Mutating a minibinder against the LicT PRD domain

LicT is a transcription antiterminator from Bacillus subtilis, and the target here was its PRD domain: NIINITKVMQEILSIVKYHFKIEFNEESLHYYRFVTHLKFFAQRLFNGTHMESQDDFLLDTVKEKYHRAYECTKKIQTYIEREYEHKLTSDELLYLTIHIERVVKQA

The site was a mostly helical surface, and the starting design was a 72-residue minibinder: MKLKDLKKAAKLVLKKIKKANESKARGYLIVLYIAKYLHYGDKFDFDKREEETDTVTKEEAIKVVENFLKNV

Structure prediction before any mutation:
């Protein structure tokens, strides 16, 4: 429901904010795209309609290239697994990491 | 990411798009754009291409990937 979607979005934003010790530029395109992605991610989480996993080699590249963003994504994974018993798929990890990297780059 | 890995990603994406419904095909196209971003960096306008997928058909997605493979 809408309350649970908002709660997940707010907690993920908080995790990113504290991981990087930043304030978001809420007028930026990267912030808009990140929030939009988080909304769709949360909707899928509560509807049970998850993206299928793809080959892990892209995720390996992202782990190496965007290490700090990926560490933040792992914190988000821990939160989601603990609170909603959903293991993030490789595509979800990939999308989160890319969007986190892009939004913090503009902060 | 090396060019050979980008080509591998594109070939896998094409295979999956052809089997997918339109919603999943759009998702797989975005995976190609992530791979392109990992290879080309800021020279590739990821945000614009991701936004464009909101209106792409499955047939258009297939053509985008096929054209990429032909020209890379």
């Amino acid at each position: 429901n809408i309350i649970n979607i908002t709660k997940v979005m707010q907690e993920i934003l908080s995790i990113v904010k504290y991981h990087f010790k930043i304030e978001f530029n809420e007028e930026s395109l990267h912030y808009y795209r990140f929030v939009t992605h988080l909304k769709f991610f949360a909707q899928r989480l509560f509807n049970g309609t998850h993206m299928e996993s793809q080959d892990d080699f892209l995720l390996d590249t992202v782990k190496e290239k965007y290490h700090r963003a990926y560490e933040c994504t792992k914190k988000i994974q821990t939160y989601i697994e603990r609170e909603y018993e959903h293991k993030l798929t490789s595509d979800e990890l990939l999308y989160l990491t890319i969007h986190i990297e892009r939004v913090v780059k503009q902060a | 990411m090396k060019l050979k890995d980008l080509k591998k990603a594109a070939k896998l994406v094409l295979k999956k798009i052809k089997k997918a419904n339109e919603s999943k095909a759009r998702g797989y196209l975005i995976v190609l754009y992530i791979a392109k971003y990992l290879h080309y960096g800021d020279k590739f306008d990821f945000d614009k291409r991701e936004e464009e997928t909101d209106t792409v058909t499955k047939e258009e997605a297939i053509k985008v990937v096929e054209n990429f493979l032909k020209n890379v």

Binder helix 1 lay against target F57, helix 2 covered target L58, L94, Y95 and I98, and helix 3 reached target R33, H99 and R102. All structures and outcomes described here were computed, not measured. Each variant was made from, and compared with, the current lead, the best design up to that point.

The first variant combined A9Y, at a contact with target F57, and F46Y, at one with target I98 and R102. The predicted effect was neutral, so neither was kept. Binder Y9 touched target L58, while Y46 traded target I98 for a hydrogen bond to H99. Gains and losses may have balanced.

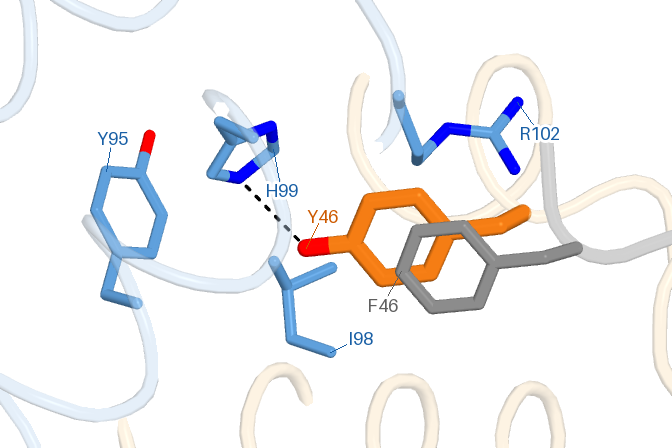
F46Y is shown with the old side chain gray, the new one orange, and target Y95, I98, H99 and R102 blue. In every panel, a dashed line is a polar contact in that particular model; the text goes by what most predictions agree on, which may be fewer bonds.

Next, F46Y was joined by I34Y and L38F. Binder I34 had rested on target L94, Y95 and I98, and L38 on target V62 and Y66. This variant was a poorer predicted binder. All three rings retained those neighbors, and F38 added target I98. The extra bulk may have fitted awkwardly, though no single mutation could be blamed.

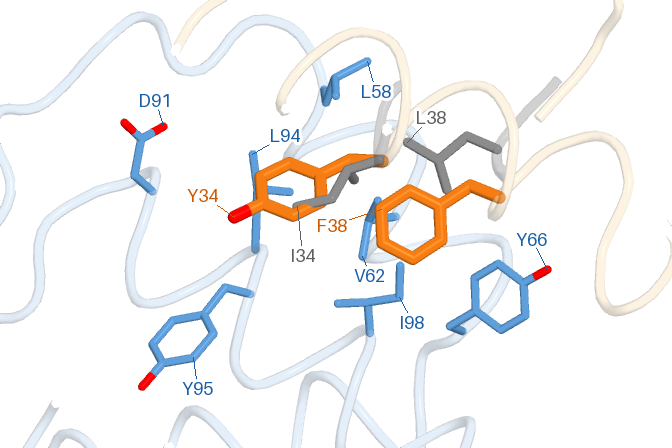
L38F and I34Y appear with target V62, Y66, L94, Y95 and I98.

D42P and E50D altered a loop residue paired with target K105 and a helix 3 residue bonded to target R33 and H99. The calculation disfavored the pair. The binder could not be placed reliably, so contacts offered no explanation.

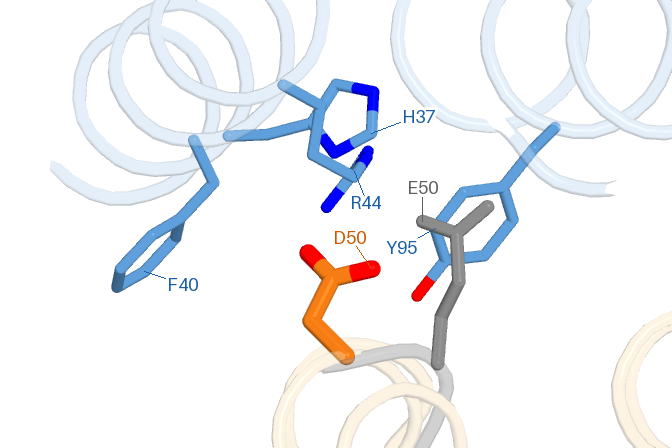
E50D is drawn near target H37, F40, R44 and Y95, with the old binder overlaid on the new pose.

I30V shortened a helix 2 side chain lying against target Y95. The modelled interaction became slightly stronger, and this variant became the current lead. Binder V30 still touched that tyrosine, while binder K8 and K16 gained salt bridges to target D55 and D91 and bonds to target E52 disappeared. The smaller residue may have let the helices settle differently.

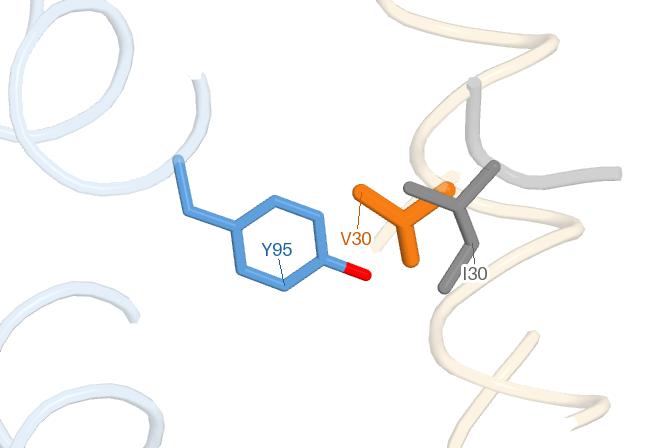
I30V is shown beside target Y95.

D47W replaced a helix 3 aspartate that contacted target L29 and H30 and formed a salt bridge with R102. The predicted effect was negative. The tryptophan spread across target R33, F34, H37, H99 and R102, and the binder shifted. Broader contact apparently could not replace a negative charge beside these arginines.

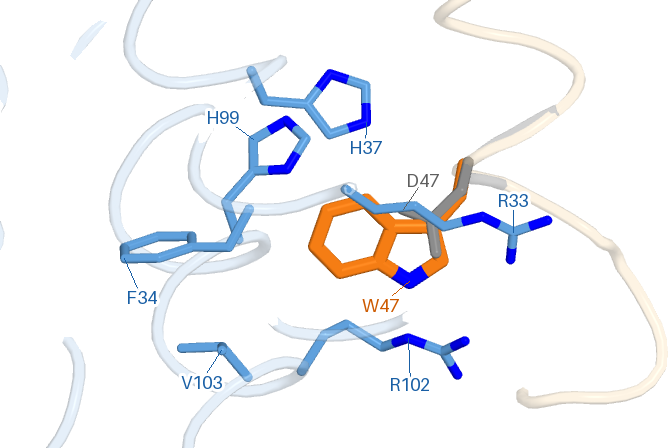
D47W appears with target R33, F34, H37, H99 and R102, with the old binder overlaid on the new pose.

K8R, L12I and Y28M came together. Binder K8 had contacted target D55 and F57, L12 had grazed the same patch, and Y28 had met target M51 and the E52 backbone. The modelled interaction was essentially unchanged, and the current lead stayed. R8 touched target F57, I12 target D55 and F57, and M28 target Q54, perhaps offsetting the polar bonds lost.

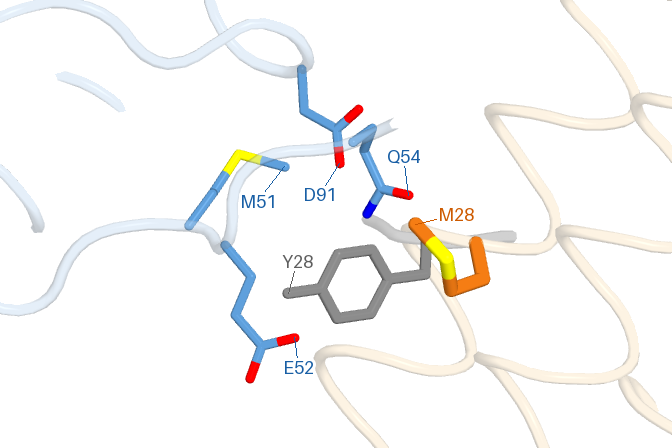
Y28M is shown with target M51, E52, Q54 and D91.

K8R was then combined with V13A and G27F. Binder V13 had no consistent target contact, and G27, in helix 2, only brushed target M51. The result was a far better predicted binder, and all three mutations were carried forward. Binder F27 lay against target M51, D91, E92 and Y95, whereas R8 touched target F57 and A13 had no steady partner. A ring filling space left empty by glycine was the likeliest cause, although it was not tested alone.

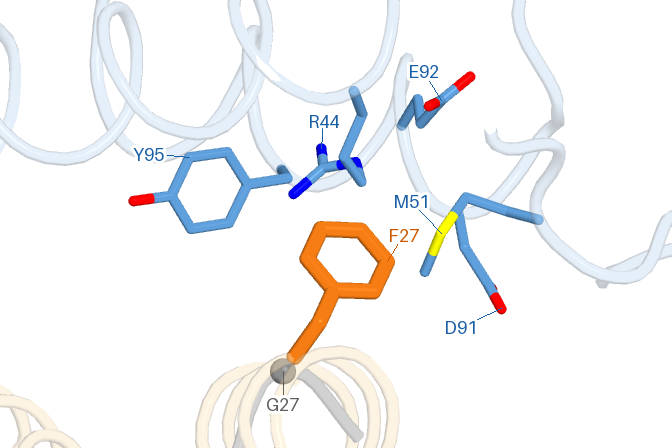
G27F is drawn among target R44, M51, D91, E92 and Y95.

I34V trimmed the side chain on target L94, Y95 and I98, while D54Y replaced a helix 3 aspartate paired with target R33. The calculation favored this variant, making it the current lead. V34 kept target L94 and I98, Y54 reached target F40, and binder D47 and E51 formed salt bridges with target R33. The design plausibly gained aromatic packing while other acids took over the arginine.

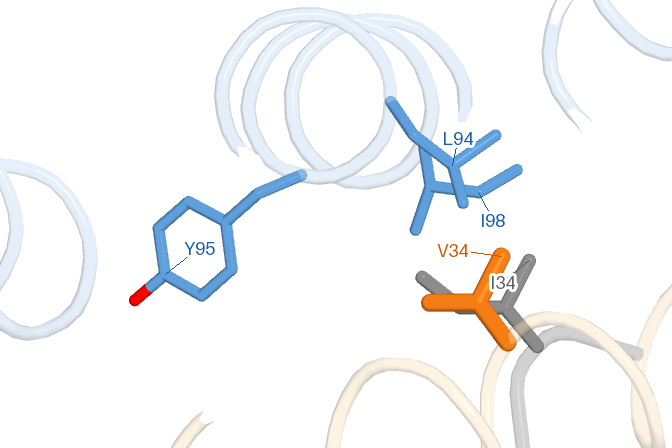
I34V appears with target L94, Y95 and I98.

In helix 1, L12Q and K19L changed a leucine that skimmed target Q54 and a lysine without a regular target partner. The predicted effect was slightly positive, and both were kept. Binder Q12 formed a hydrogen bond with target D55, while L19 made no lasting contact. An amide probably suited this polar spot better than leucine.

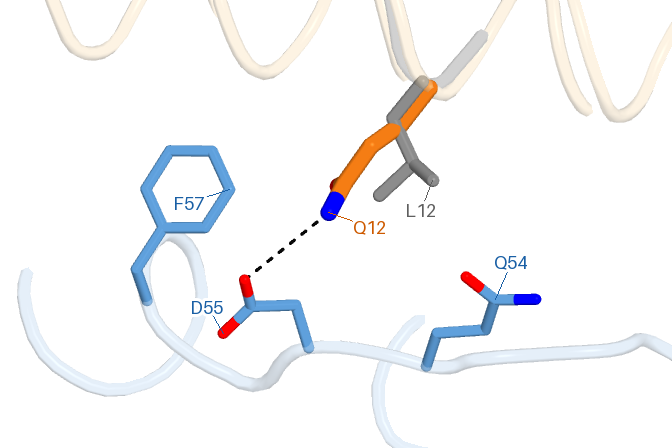
L12Q is shown near target Q54, D55 and F57.

Y37A removed a helix 2 tyrosine that hydrogen-bonded to target R102. The modelled interaction weakened. The alanine scarcely reached target K65, and the binder adopted a different pose, suggesting that the tyrosine helped set its orientation.

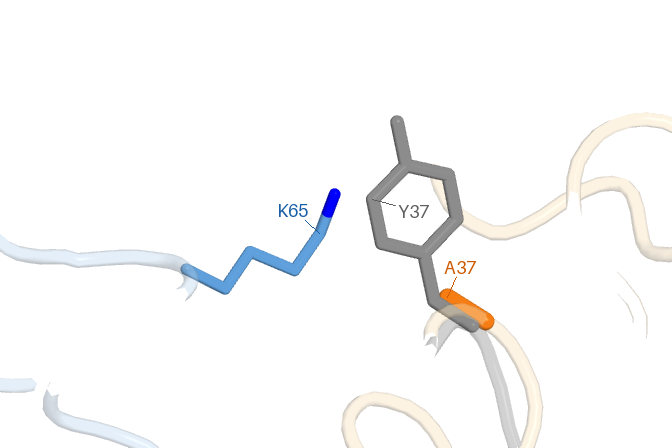
Y37A is drawn with target K65, with the old binder overlaid on the new pose.

Y37L changed the same tyrosine, alongside E50D and Y54A. Binder E50 had hydrogen-bonded to target H37 and H99, and Y54 had covered target T36 and F40. This was a poorer predicted binder. L37 made only glancing contacts, D50 bonded to target H37 alone, and A54 had no steady partner. Lost reach at any of the three could have been responsible.

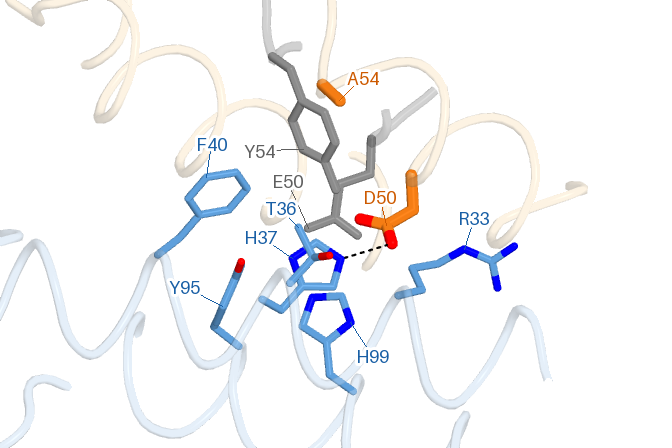
E50D and Y54A appear with target T36, H37, F40 and H99.

Another variant paired E50D with F44V, at a binder loop position lacking consistent target contact. It was strongly disfavored by the calculation. Binder D50 again held target H37 but missed H99, probably because aspartate is one carbon shorter. Binder V44 still had no regular contact, so the interface did not fully explain the size of the drop.

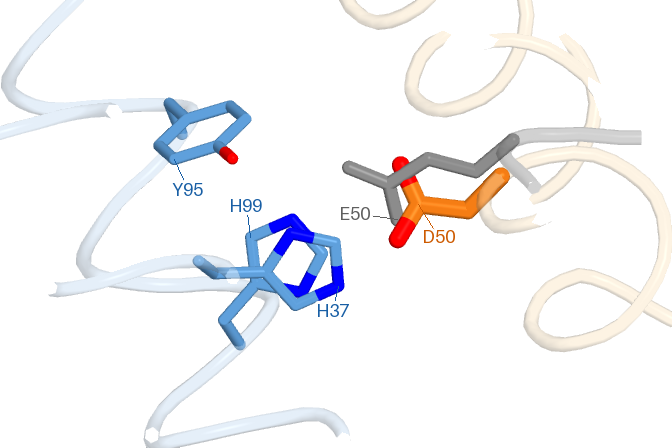
E50D is shown with target H37, Y95 and H99.

D47Q neutralized the aspartate that now formed salt bridges with target R33 and R102. The predicted effect was negative. Glutamine still touched target R33 but made neither bridge. Together with D47W, this suggested that the position needed its charge.

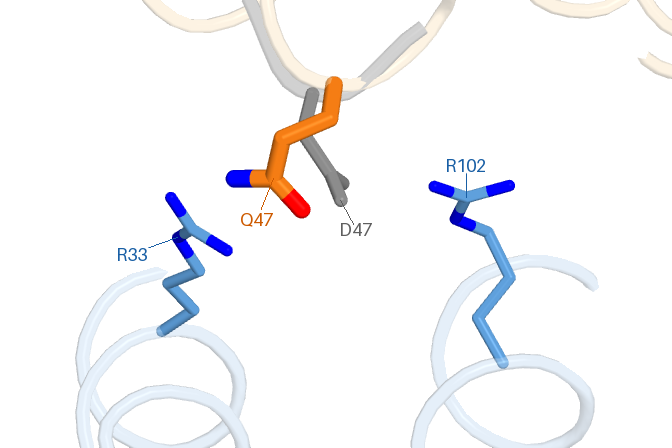
D47Q is drawn with target R33 and R102.

F27Q, Y37V and Y54L replaced three binder aromatics. The first had contacted target R44, D91, E92 and Y95, the second target R102, and the third target T36 and F40. The modelled interaction became much weaker. Q27 met only target R44 and M51, V37 lost the hydrogen bond, and L54 kept only target F40. Reduced ring packing was a likely cause, though the contributions could not be separated.

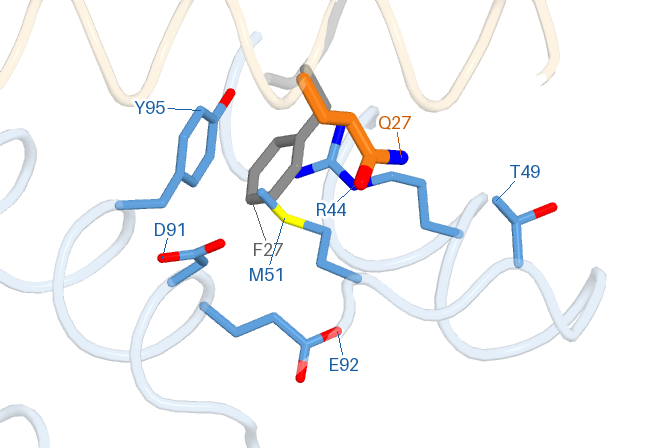
F27Q appears with target R44, M51, D91, E92 and Y95.

A35W enlarged a helix 2 residue resting on target L58. The variant was a far poorer predicted binder. Tryptophan touched target F57 and L58, but binder A9 lost target L58, L38 lost target V62, and F46 lost target I98. The large ring probably disrupted a closely fitted surface.

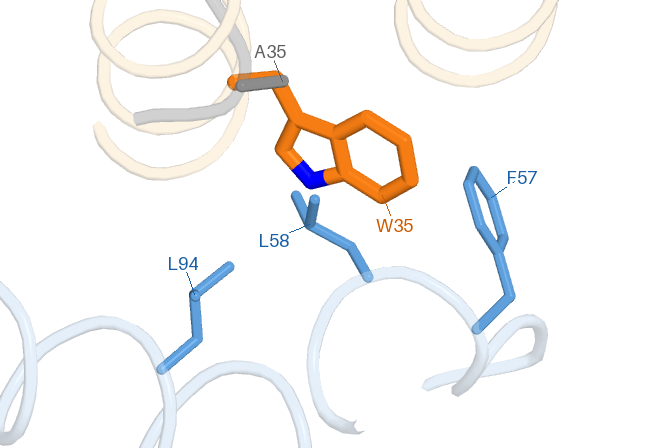
A35W is shown beside target F57, L58 and L94.

K16T, V30T and V31Y changed a lysine paired with target D91 and two valines lying against target Y95 and D91, respectively. The predicted effect was strongly negative. T16 bonded to target Q54, T30 kept target Y95, and Y31 made extensive contacts, including target F57, L58 and L94. However, the lysine's salt bridge vanished and binder F27 lost target R44 and D91, suggesting that the tyrosine may have crowded out useful interactions.

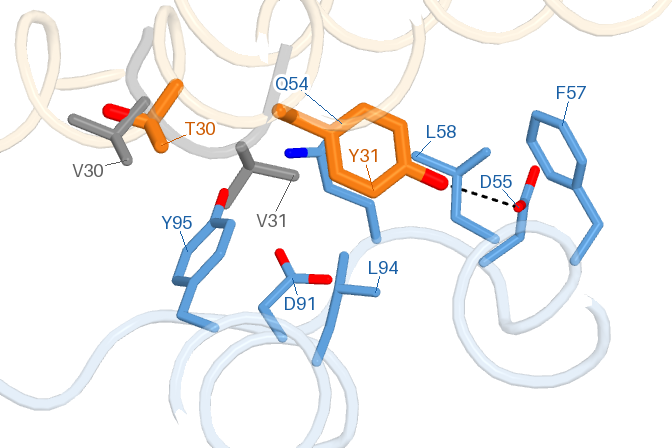
V31Y and V30T are drawn with target Q54, D55, F57, L58, D91, L94 and Y95.

The best design overall carried K8R, L12Q, V13A, K19L, G27F, I30V, I34V and D54Y. It was a far better predicted binder than the start, with a confidently modelled interface: MKLKDLKRAAKQALKKIKLANESKARFYLVVLYVAKYLHYGDKFDFDKREEETYTVTKEEAIKVVENFLKNV

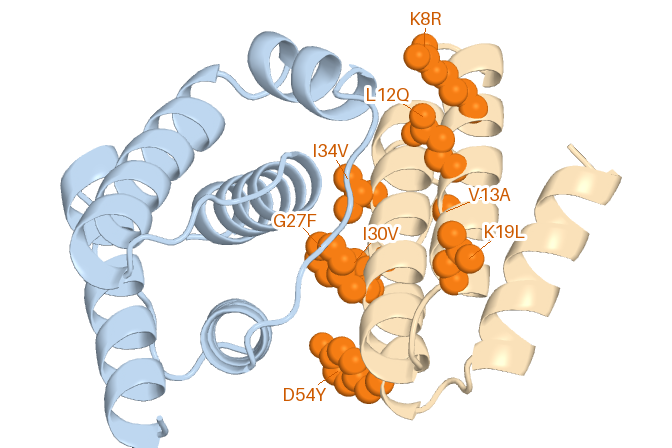
The final complex is shown with the target pale blue, the binder pale orange, and side chains that differ from the start as orange spheres.

For this target, the predictions favored a helix 2 with an aromatic ring at position 27, against target R44, D91, E92 and Y95, and compact hydrophobic residues at 30, 31, 34 and 35. Tyrosine at binder position 37 supplied a hydrogen bond to target R102. On helix 3, they favored a negative charge at 47 for target R33 and R102, a glutamate at 50 long enough to reach target H37 and H99, and an aromatic at 54 over target F40. On helix 1, binder R8, Q12 and K16 offered polar partners to target D55 and D91.

The calculation disfavored variants that put large rings at binder positions 31, 34, 35 or 38, neutralized 47, shortened 50, or removed the aromatics at 27, 37 and 54. Single mutations supported these cautions at 35, 37 and 47, while the others were inferred from combinations.